Biochemist: The target is a bacterial acyl carrier protein: MAENVEVEKEIVSIISEISGFEEEEITPDKNFFEDLEVDSIKAIEITVALEKKFKISVRDEDIPNITTIKQAVDLVNNLLNAKES

The binder is a nanobody with this starting sequence: QVKLEESGGGLVQAGGSLRLSCAASERFLSRVPIAWFRQAPGAEREFVAVITGPDRKTYYADSVKGRFTISRDNAKVTVYLQMNNLKREDTAVYFCAVGKGFGLDPDESKYNYWGQGTQVTVSS

In silico complex, binder last:
């Protein structure tokens, strides 16, 4: 969908800024912790940035389960859809 | 900036109790695992205990299980280590650190943002 592509681009940009990796290195199958050196602190920073960017609220218990680009896109889209109810 | 600060160390008689505090600089640190490690003179740093963020699961080294209790206060963003029935072998510098992941891991290589340490000395 066009929304998924736009959401994905924004997420990649945020991860690039926080992790220090170039956007070209941030591919959909990369694991944030194992491949992109996104530790727990960076994961929280990314989550806060996503909450601000998309005006959503992410539950703390969901954060550990978001380890790939696809999972982040799915989370953001699900939260945006719930917000539009 | 992520900072952890240990306090509460000191000199205590064997059989006594002491409570260590690990104060976190940022509120979001309530969301990540915090562990205690200790290092006796001439020894490698060893795992003591860890507590996860939101679900507050805990894991203890066998040497301290039943004597030490790790807990956290979300309002103060502080992790505590209650140490009871202290023994001479508990003498060490105690450090707190942030888990790189979100789980219970006793491996020190899985931790970052180490505090400066607080000395615990157990006398006979």
């Amino acid at each position: 969908m066009a929304e998924n592509v736009e959401v994905e681009k924004e997420i990649v940009s945020i991860i690039s800024e926080i992790s220090g990796f170039e956007e070209e290195e941030i591919t959909p199958d990369k694991n944030f912790f194992e491949d992109l050196e996104v530790d727990s602190i960076k994961a929280i920073e990314i989550t806060v940035a996503l909450e601000k960017k998309f005006k959503i609220s992410v539950r703390d218990e969901d954060i550990p389960n978001i380890t790939t680009i696809k999972q982040a896109v799915d989370l953001v889209n699900n939260l945006l859809n719930a917000k539009e109810s | 900036q992520v900072k952890l600060e240990e306090s509460g160390g000191g000199l205590v008689q064997a059989g006594g109790s002491l409570r260590l505090s690990c104060a976190a600089s940022e509120r979001f640190l309530s969301r990540v695992p915090i562990a205690w490690f200790r290092q006796a003179p001439g020894a490698e740093r060893e795992f003591v205990a860890v507590i996860t963020g939101p679900d507050r699961k805990t894991y203890y080294a066998d040497s301290v299980k039943g004597r030490f209790t790790i807990s956290r206060d979300n309002a103060k963003v502080t992790v505590y280590l209650q140490m009871n029935n202290l023994k001479r072998e508990d003498t060490a510098v105690y450090f707190c650190a942030v888990g790189k992941g979100f789980g219970l891991d006793p491996d020190e290589s899985k931790y970052n943002y180490w505090g400066q340490g607080t000395q615990v000395t157990v006398s006979s």

Where do they meet?

Structural biologist: On a mostly helical patch of the target. Numbering each chain sequentially, without an antibody scheme, target Ile41 and Ile44 offer a hydrophobic surface, Ser40 offers hydrogen bonds, and Asp60 offers a negative charge. All three of the nanobody's CDR loops reach this patch, as does its framework Val2. Every structure and outcome here is a prediction, with no measurement behind it.

Biochemist: Taking that nanobody as the parent sequence, what do L29I and F102V do?

Structural biologist: Leu29 in CDR1 grazes target Ile41, while Phe102 in CDR3 nestles against target Ser40, Ala43, Ile44, Ile63 and Pro64. The variant ranks far worse and has no reliable pose. Valine is probably too short to cover the surface beneath the ring.

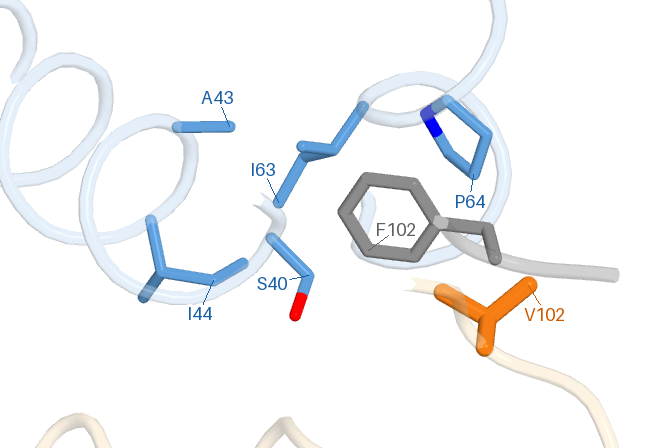
F102V beside target Ala43, Ile44 and Ile63, with the old side chain gray, the new one orange and target residues blue. Each close-up shows one of several predicted models, with close polar atoms joined by dashes; some don't hold up in repeat predictions, and the text doesn't count them.

Biochemist: What about P54D with K100F?

Structural biologist: Pro54 in CDR2 rests on target Asp60, and Lys100 in CDR3 makes a backbone-to-backbone hydrogen bond with target Ser40. Computed binding goes down. The new contacts are uncertain, but an aspartate facing Asp60 could well be repelled.

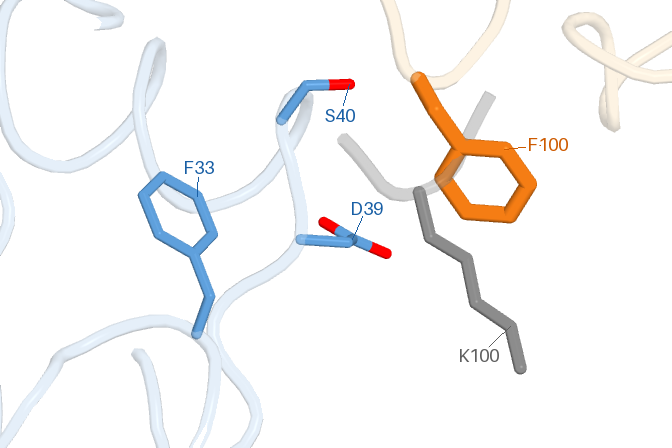
K100F near target Phe33, Asp39 and Ser40.

Biochemist: And F102M with Y113H?

Structural biologist: Both are in CDR3, where Phe102 spans target Ile44 and Ile63 and Tyr113 leans on target Ile41. The pair is predicted to be damaging, with no dependable pose. Flexible methionine and more polar histidine may each suit this hydrophobic surface less well.

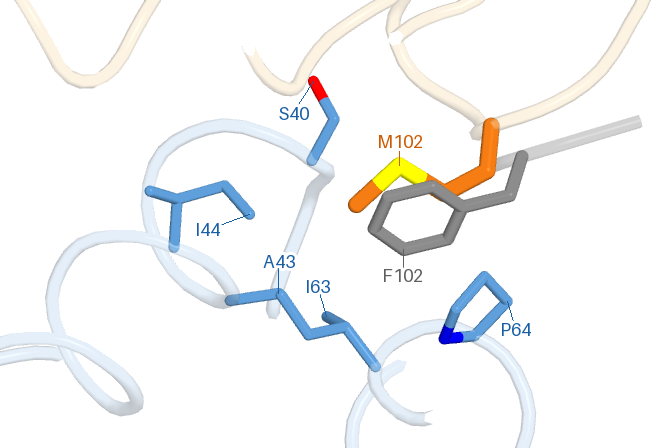
F102M among target Ser40, Ile44 and Pro64.

Biochemist: How do V98G and G101F fare?

Structural biologist: In CDR3, Val98 touches target Ile41 and Gly101 brushes target Ser40. Computed binding drops sharply, and the nanobody cannot be placed with confidence. Removing the valine side chain may uncover Ile41 and loosen the loop, though the two effects cannot be separated.

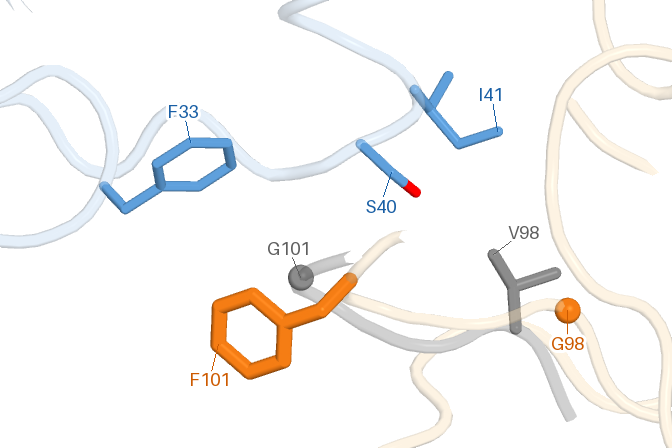
G101F and V98G with target Phe33, Ser40 and Ile41.

Biochemist: Suppose G101F comes with K100P instead?

Structural biologist: Gly101 only skims target Ser40, whereas the Lys100 backbone bonds to it. This variant ranks worse, and its pose is unresolved. Proline lacks an amide hydrogen and restricts the backbone, so it might disturb that bond.

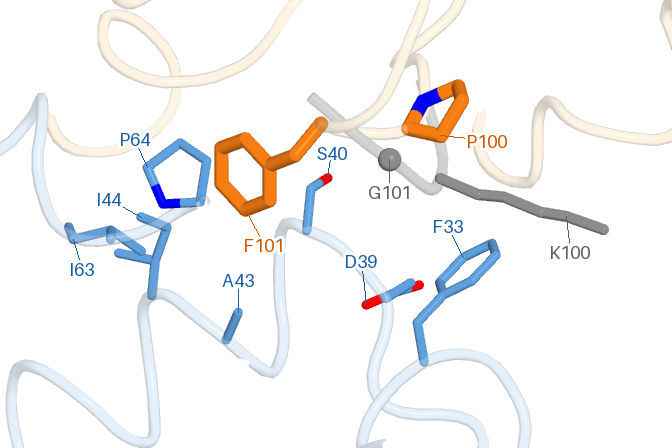
G101F and K100P laid onto the earlier design's pose, near target Phe33 and Ser40.

Biochemist: What happens with P54I and G99A?

Structural biologist: Pro54 meets target Asp60, and the backbone of CDR3 Gly99 hydrogen-bonds to target Ser40. The substitutions are predicted to be tolerated, ranking about level, so the parent sequence stays. Ile54 and Ala99 keep those same contacts, apparently adding little.

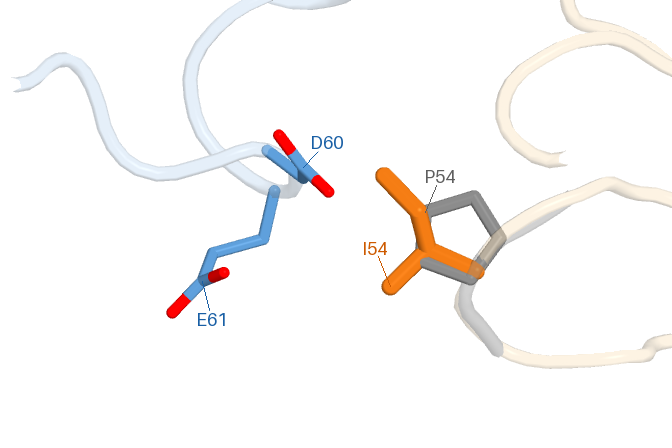
P54I beside target Asp60 and Glu61.

Biochemist: And F102L together with Y113G?

Structural biologist: Phe102 covers the surface around target Ile44, and Tyr113 lies against target Ile41. The predicted damage is large, leaving no trustworthy pose. Leucine cannot reproduce a flat ring and glycine has no side chain, so packing probably suffers at both places.

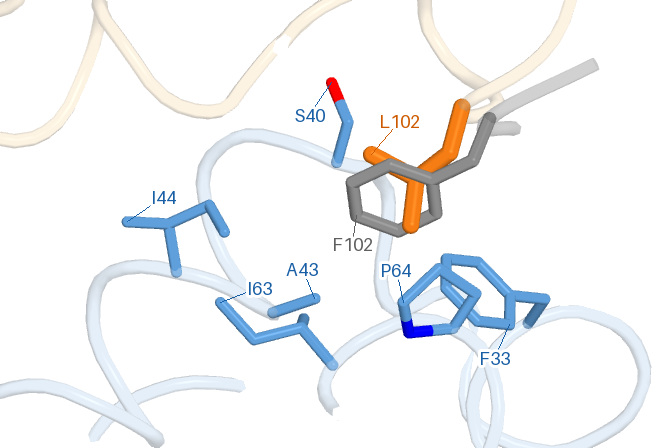
F102L with target Ala43, Ile44, Ile63 and Pro64.

Biochemist: What do P54R and Y113K give?

Structural biologist: The proline contacts target Asp60, the tyrosine target Ile41. This variant ranks better and becomes the parent sequence. Arg54 keeps the Asp60 contact and adds a salt bridge, while Lys113 still lies on Ile41, presumably through its hydrocarbon stem. Binder Arg31 also gains a hydrogen bond to the backbone of target Val58. Charge pairing is a plausible reason, although neither substitution is isolated.

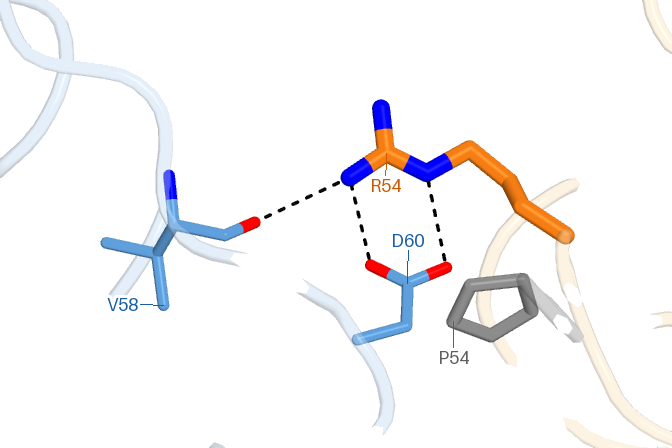
P54R near target Val58 and Asp60, with the old binder laid onto the new pose.

Biochemist: From there, what about F28M and R31Y?

Structural biologist: These CDR1 residues both touch target Ile44. Phe28 also meets target Ile41, and Arg31, besides its Val58 bond, forms salt bridges with target Glu51 and Asp60. Computed binding falls steeply, and no convincing pose emerges. Tyrosine cannot make those salt bridges, which may account for part of the loss.

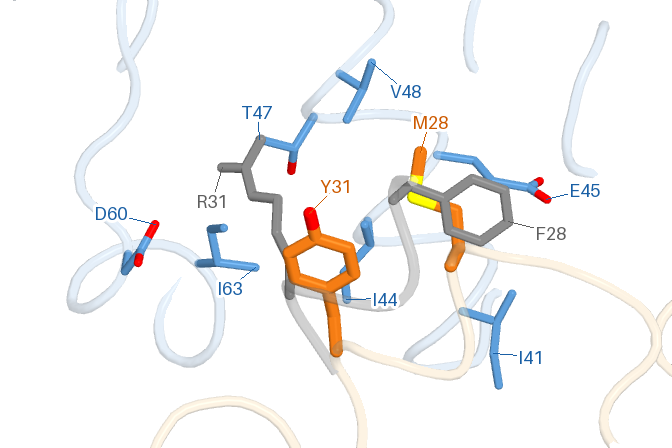
R31Y and F28M with target Ile41, Ile44 and Asp60.

Biochemist: How about G53N with F102I?

Structural biologist: Gly53 in CDR2 has no lasting target contact, while Phe102 reaches from target Ser40 to Pro64. The variant ranks far worse, with its placement uncertain. Branched isoleucine may fit the ring's site poorly, and replacing glycine could also strain CDR2.

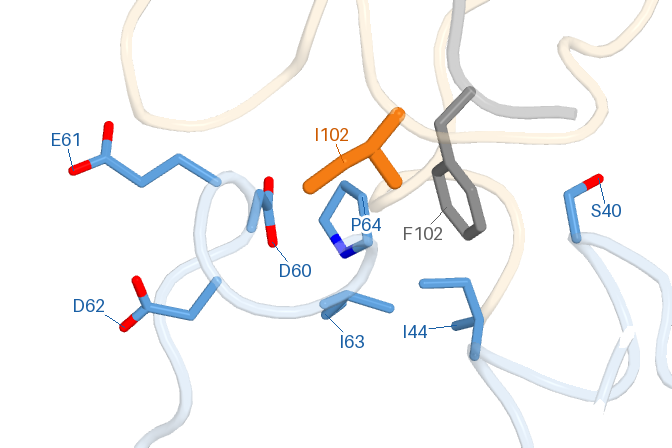
F102I near target Ser40, Ile44, Ile63 and Pro64.

Biochemist: And F28I with N112S?

Structural biologist: Phe28 sits on target Ile41 and Ile44; Asn112 in CDR3 makes no consistent contact. The pair is predicted to be advantageous, and both enter the parent sequence. Ile28 touches target Ile44 and Glu45, and binder Leu29 now settles on Ile41. Ser112 has no steady partner either, and binder Arg31 loses its packing against target Asp60 but keeps the salt bridge. A smaller residue at 28 may let CDR1 seat better, though Ser112 could help indirectly.

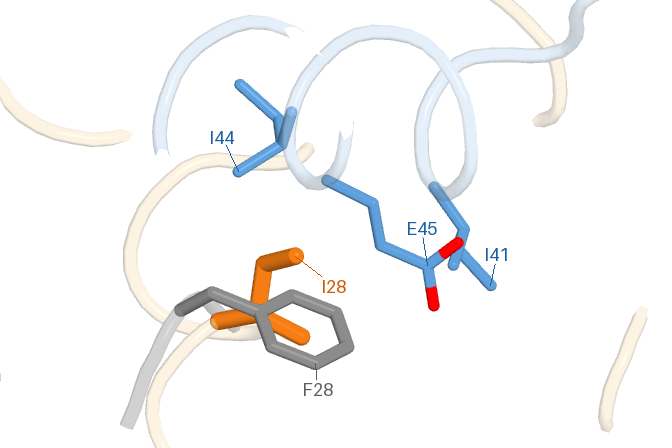
F28I beside target Ile41, Ile44 and Glu45.

Biochemist: What follows from V32F and R54V?

Structural biologist: Val32 in CDR1 rests against target Ser40, and Arg54 pairs with target Asp60. Computed binding goes down a long way, without a clear pose. Valine gives up the salt bridge, and phenylalanine may be too bulky beside Ser40.

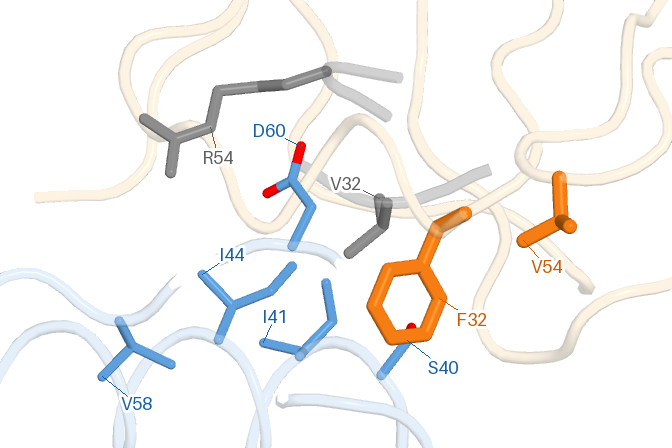
V32F and R54V with target Ser40, Ile41 and Asp60.

Biochemist: What about K100L and F102Y?

Structural biologist: Lys100 holds target Ser40 through its backbone, and Phe102 occupies the largely nonpolar site by target Ala43 and Ile63. This is predicted to be severely damaging, and the contacts cannot be read reliably. Burying tyrosine's hydroxyl could be costly, as could losing a positive charge near an acidic target.

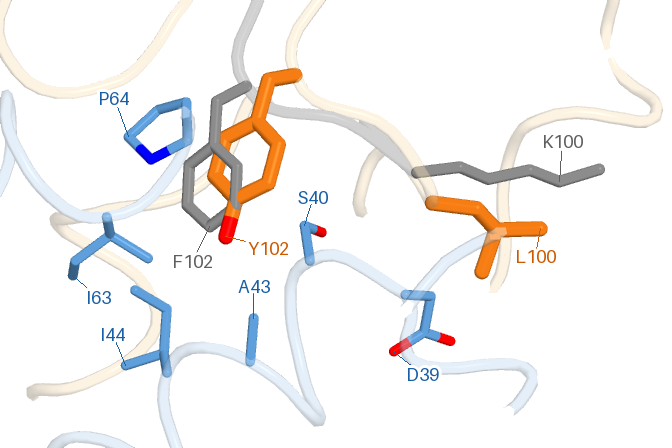
F102Y and K100L near target Asp39, Ser40 and Ile63.

Biochemist: And R31I with V98Y?

Structural biologist: Arg31 lies on target Ile44 and bridges to target Glu51 and Asp60, while Val98 contacts target Ile41. The variant ranks far worse. Ile31 touches Ile44 and Asp60, but the salt bridges are gone. Tyr98 still meets Ile41, yet binder Leu29 and Lys113 lose it, and binder Ile28 leaves target Glu45. Lost charge and crowding by tyrosine may both contribute.

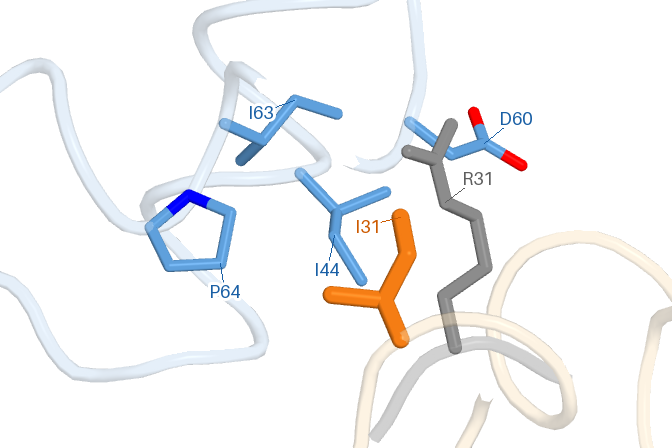
R31I near target Ile44 and Asp60, with the old binder laid onto the new pose.

Biochemist: How do I28L and F102R do?

Structural biologist: Ile28 contacts target Ile44 and Glu45, and Phe102 lies across target Ala43, Ile44 and Ile63. Computed binding goes down heavily, with no credible pose. A charged arginine in that hydrophobic site seems the likelier problem, but leucine's share is unknown.

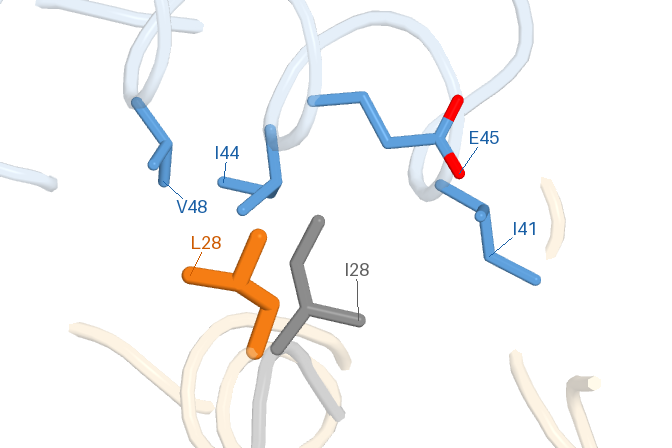
I28L laid onto the earlier design's pose, beside target Ile44, Glu45 and Val48.

Biochemist: What about G101F with L104P?

Structural biologist: Gly101 hardly reaches target Ser40, and Leu104, also in CDR3, has no stable target contact. Computed binding goes up, so both join the parent sequence. Phe101 now packs against target Phe33, Pro104 makes no steady contact, and binder Arg31 loses its salt bridge to target Glu51. The aromatic contact may help, and proline may stiffen the loop. Since G101F ranks worse alongside V98G or K100P, any benefit seems to depend on the surrounding sequence.

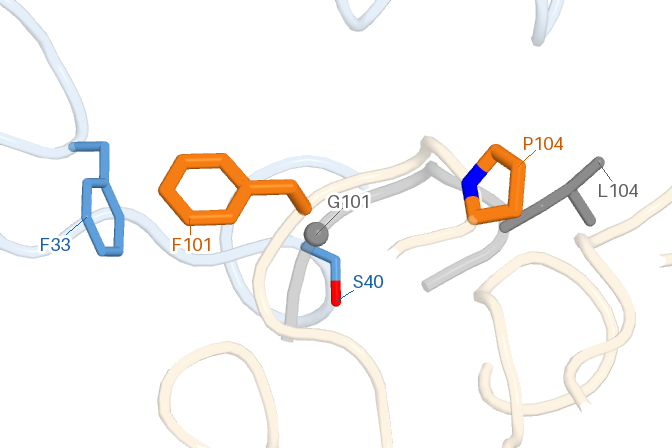
G101F and L104P with target Phe33 and Ser40.

Biochemist: And I28F with R54P?

Structural biologist: These restore the starting residues where Ile28 meets target Ile44 and Glu45 and Arg54 pairs with target Asp60. The variant ranks worse. Phe28 touches target Ile41, Ile44 and Glu45, but binder Leu29 comes off Ile41, and Pro54 meets Asp60 without a salt bridge. Binder Arg31 regains its links to target Glu51 and Val58, and binder Val32 reaches Ile44. Those gains apparently fail to offset the losses.

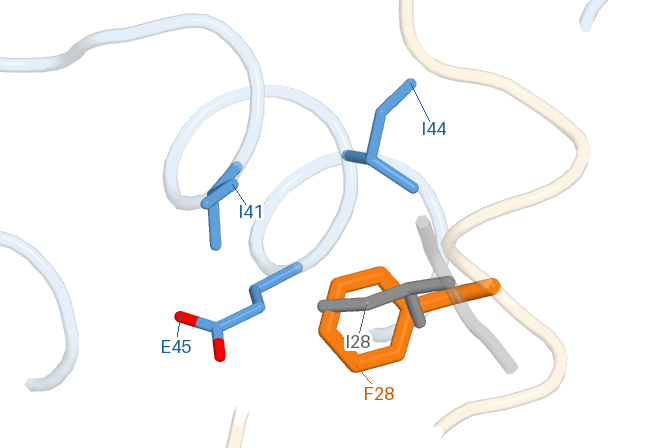
I28F beside target Ile41, Ile44 and Glu45.

Biochemist: Which design comes out best overall?

Structural biologist: The one carrying F28I, P54R, G101F, L104P, N112S and Y113K: QVKLEESGGGLVQAGGSLRLSCAASERILSRVPIAWFRQAPGAEREFVAVITGRDRKTYYADSVKGRFTISRDNAKVTVYLQMNNLKREDTAVYFCAVGKFFGPDPDESKYSKWGQGTQVTVSS

It ranks far better than the starting nanobody, and its interface is predicted with moderate confidence.

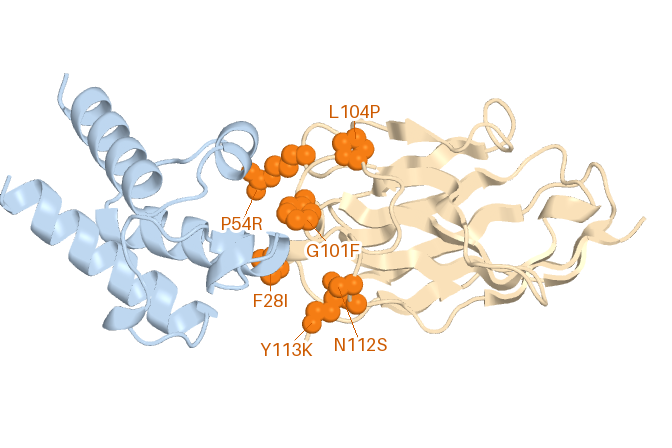
The whole final complex, with the target pale blue, the binder pale orange and side chains that differ from the start as orange spheres.

Biochemist: So what does this target want from a binder?

Structural biologist: The predictions favor hydrophobic packing bordered by positive charge, though paired substitutions make each position's role an inference. Binder Phe102 appears central, covering target Ser40, Ala43, Ile44, Ile63 and Pro64. Target Ile41 is surrounded by the aliphatic parts of binder Val2, Leu29, Val98 and Lys113, while binder Ile28 suits target Ile44 and Glu45. Arginines at binder positions 31 and 54 pair with target Asp60, and the binder backbone at 99 and 100 hydrogen-bonds to Ser40. Binder Phe101, accompanied by Pro104, extends the interface to target Phe33.

The predictions argue against replacing Phe102, since variants with aliphatic residues, methionine, tyrosine or arginine there all rank lower. They also disfavor removing either arginine, placing an acid at binder position 54, adding a bulky ring at 32 or 98, shrinking 98 to glycine, and trading Lys100 for proline or a hydrophobic residue.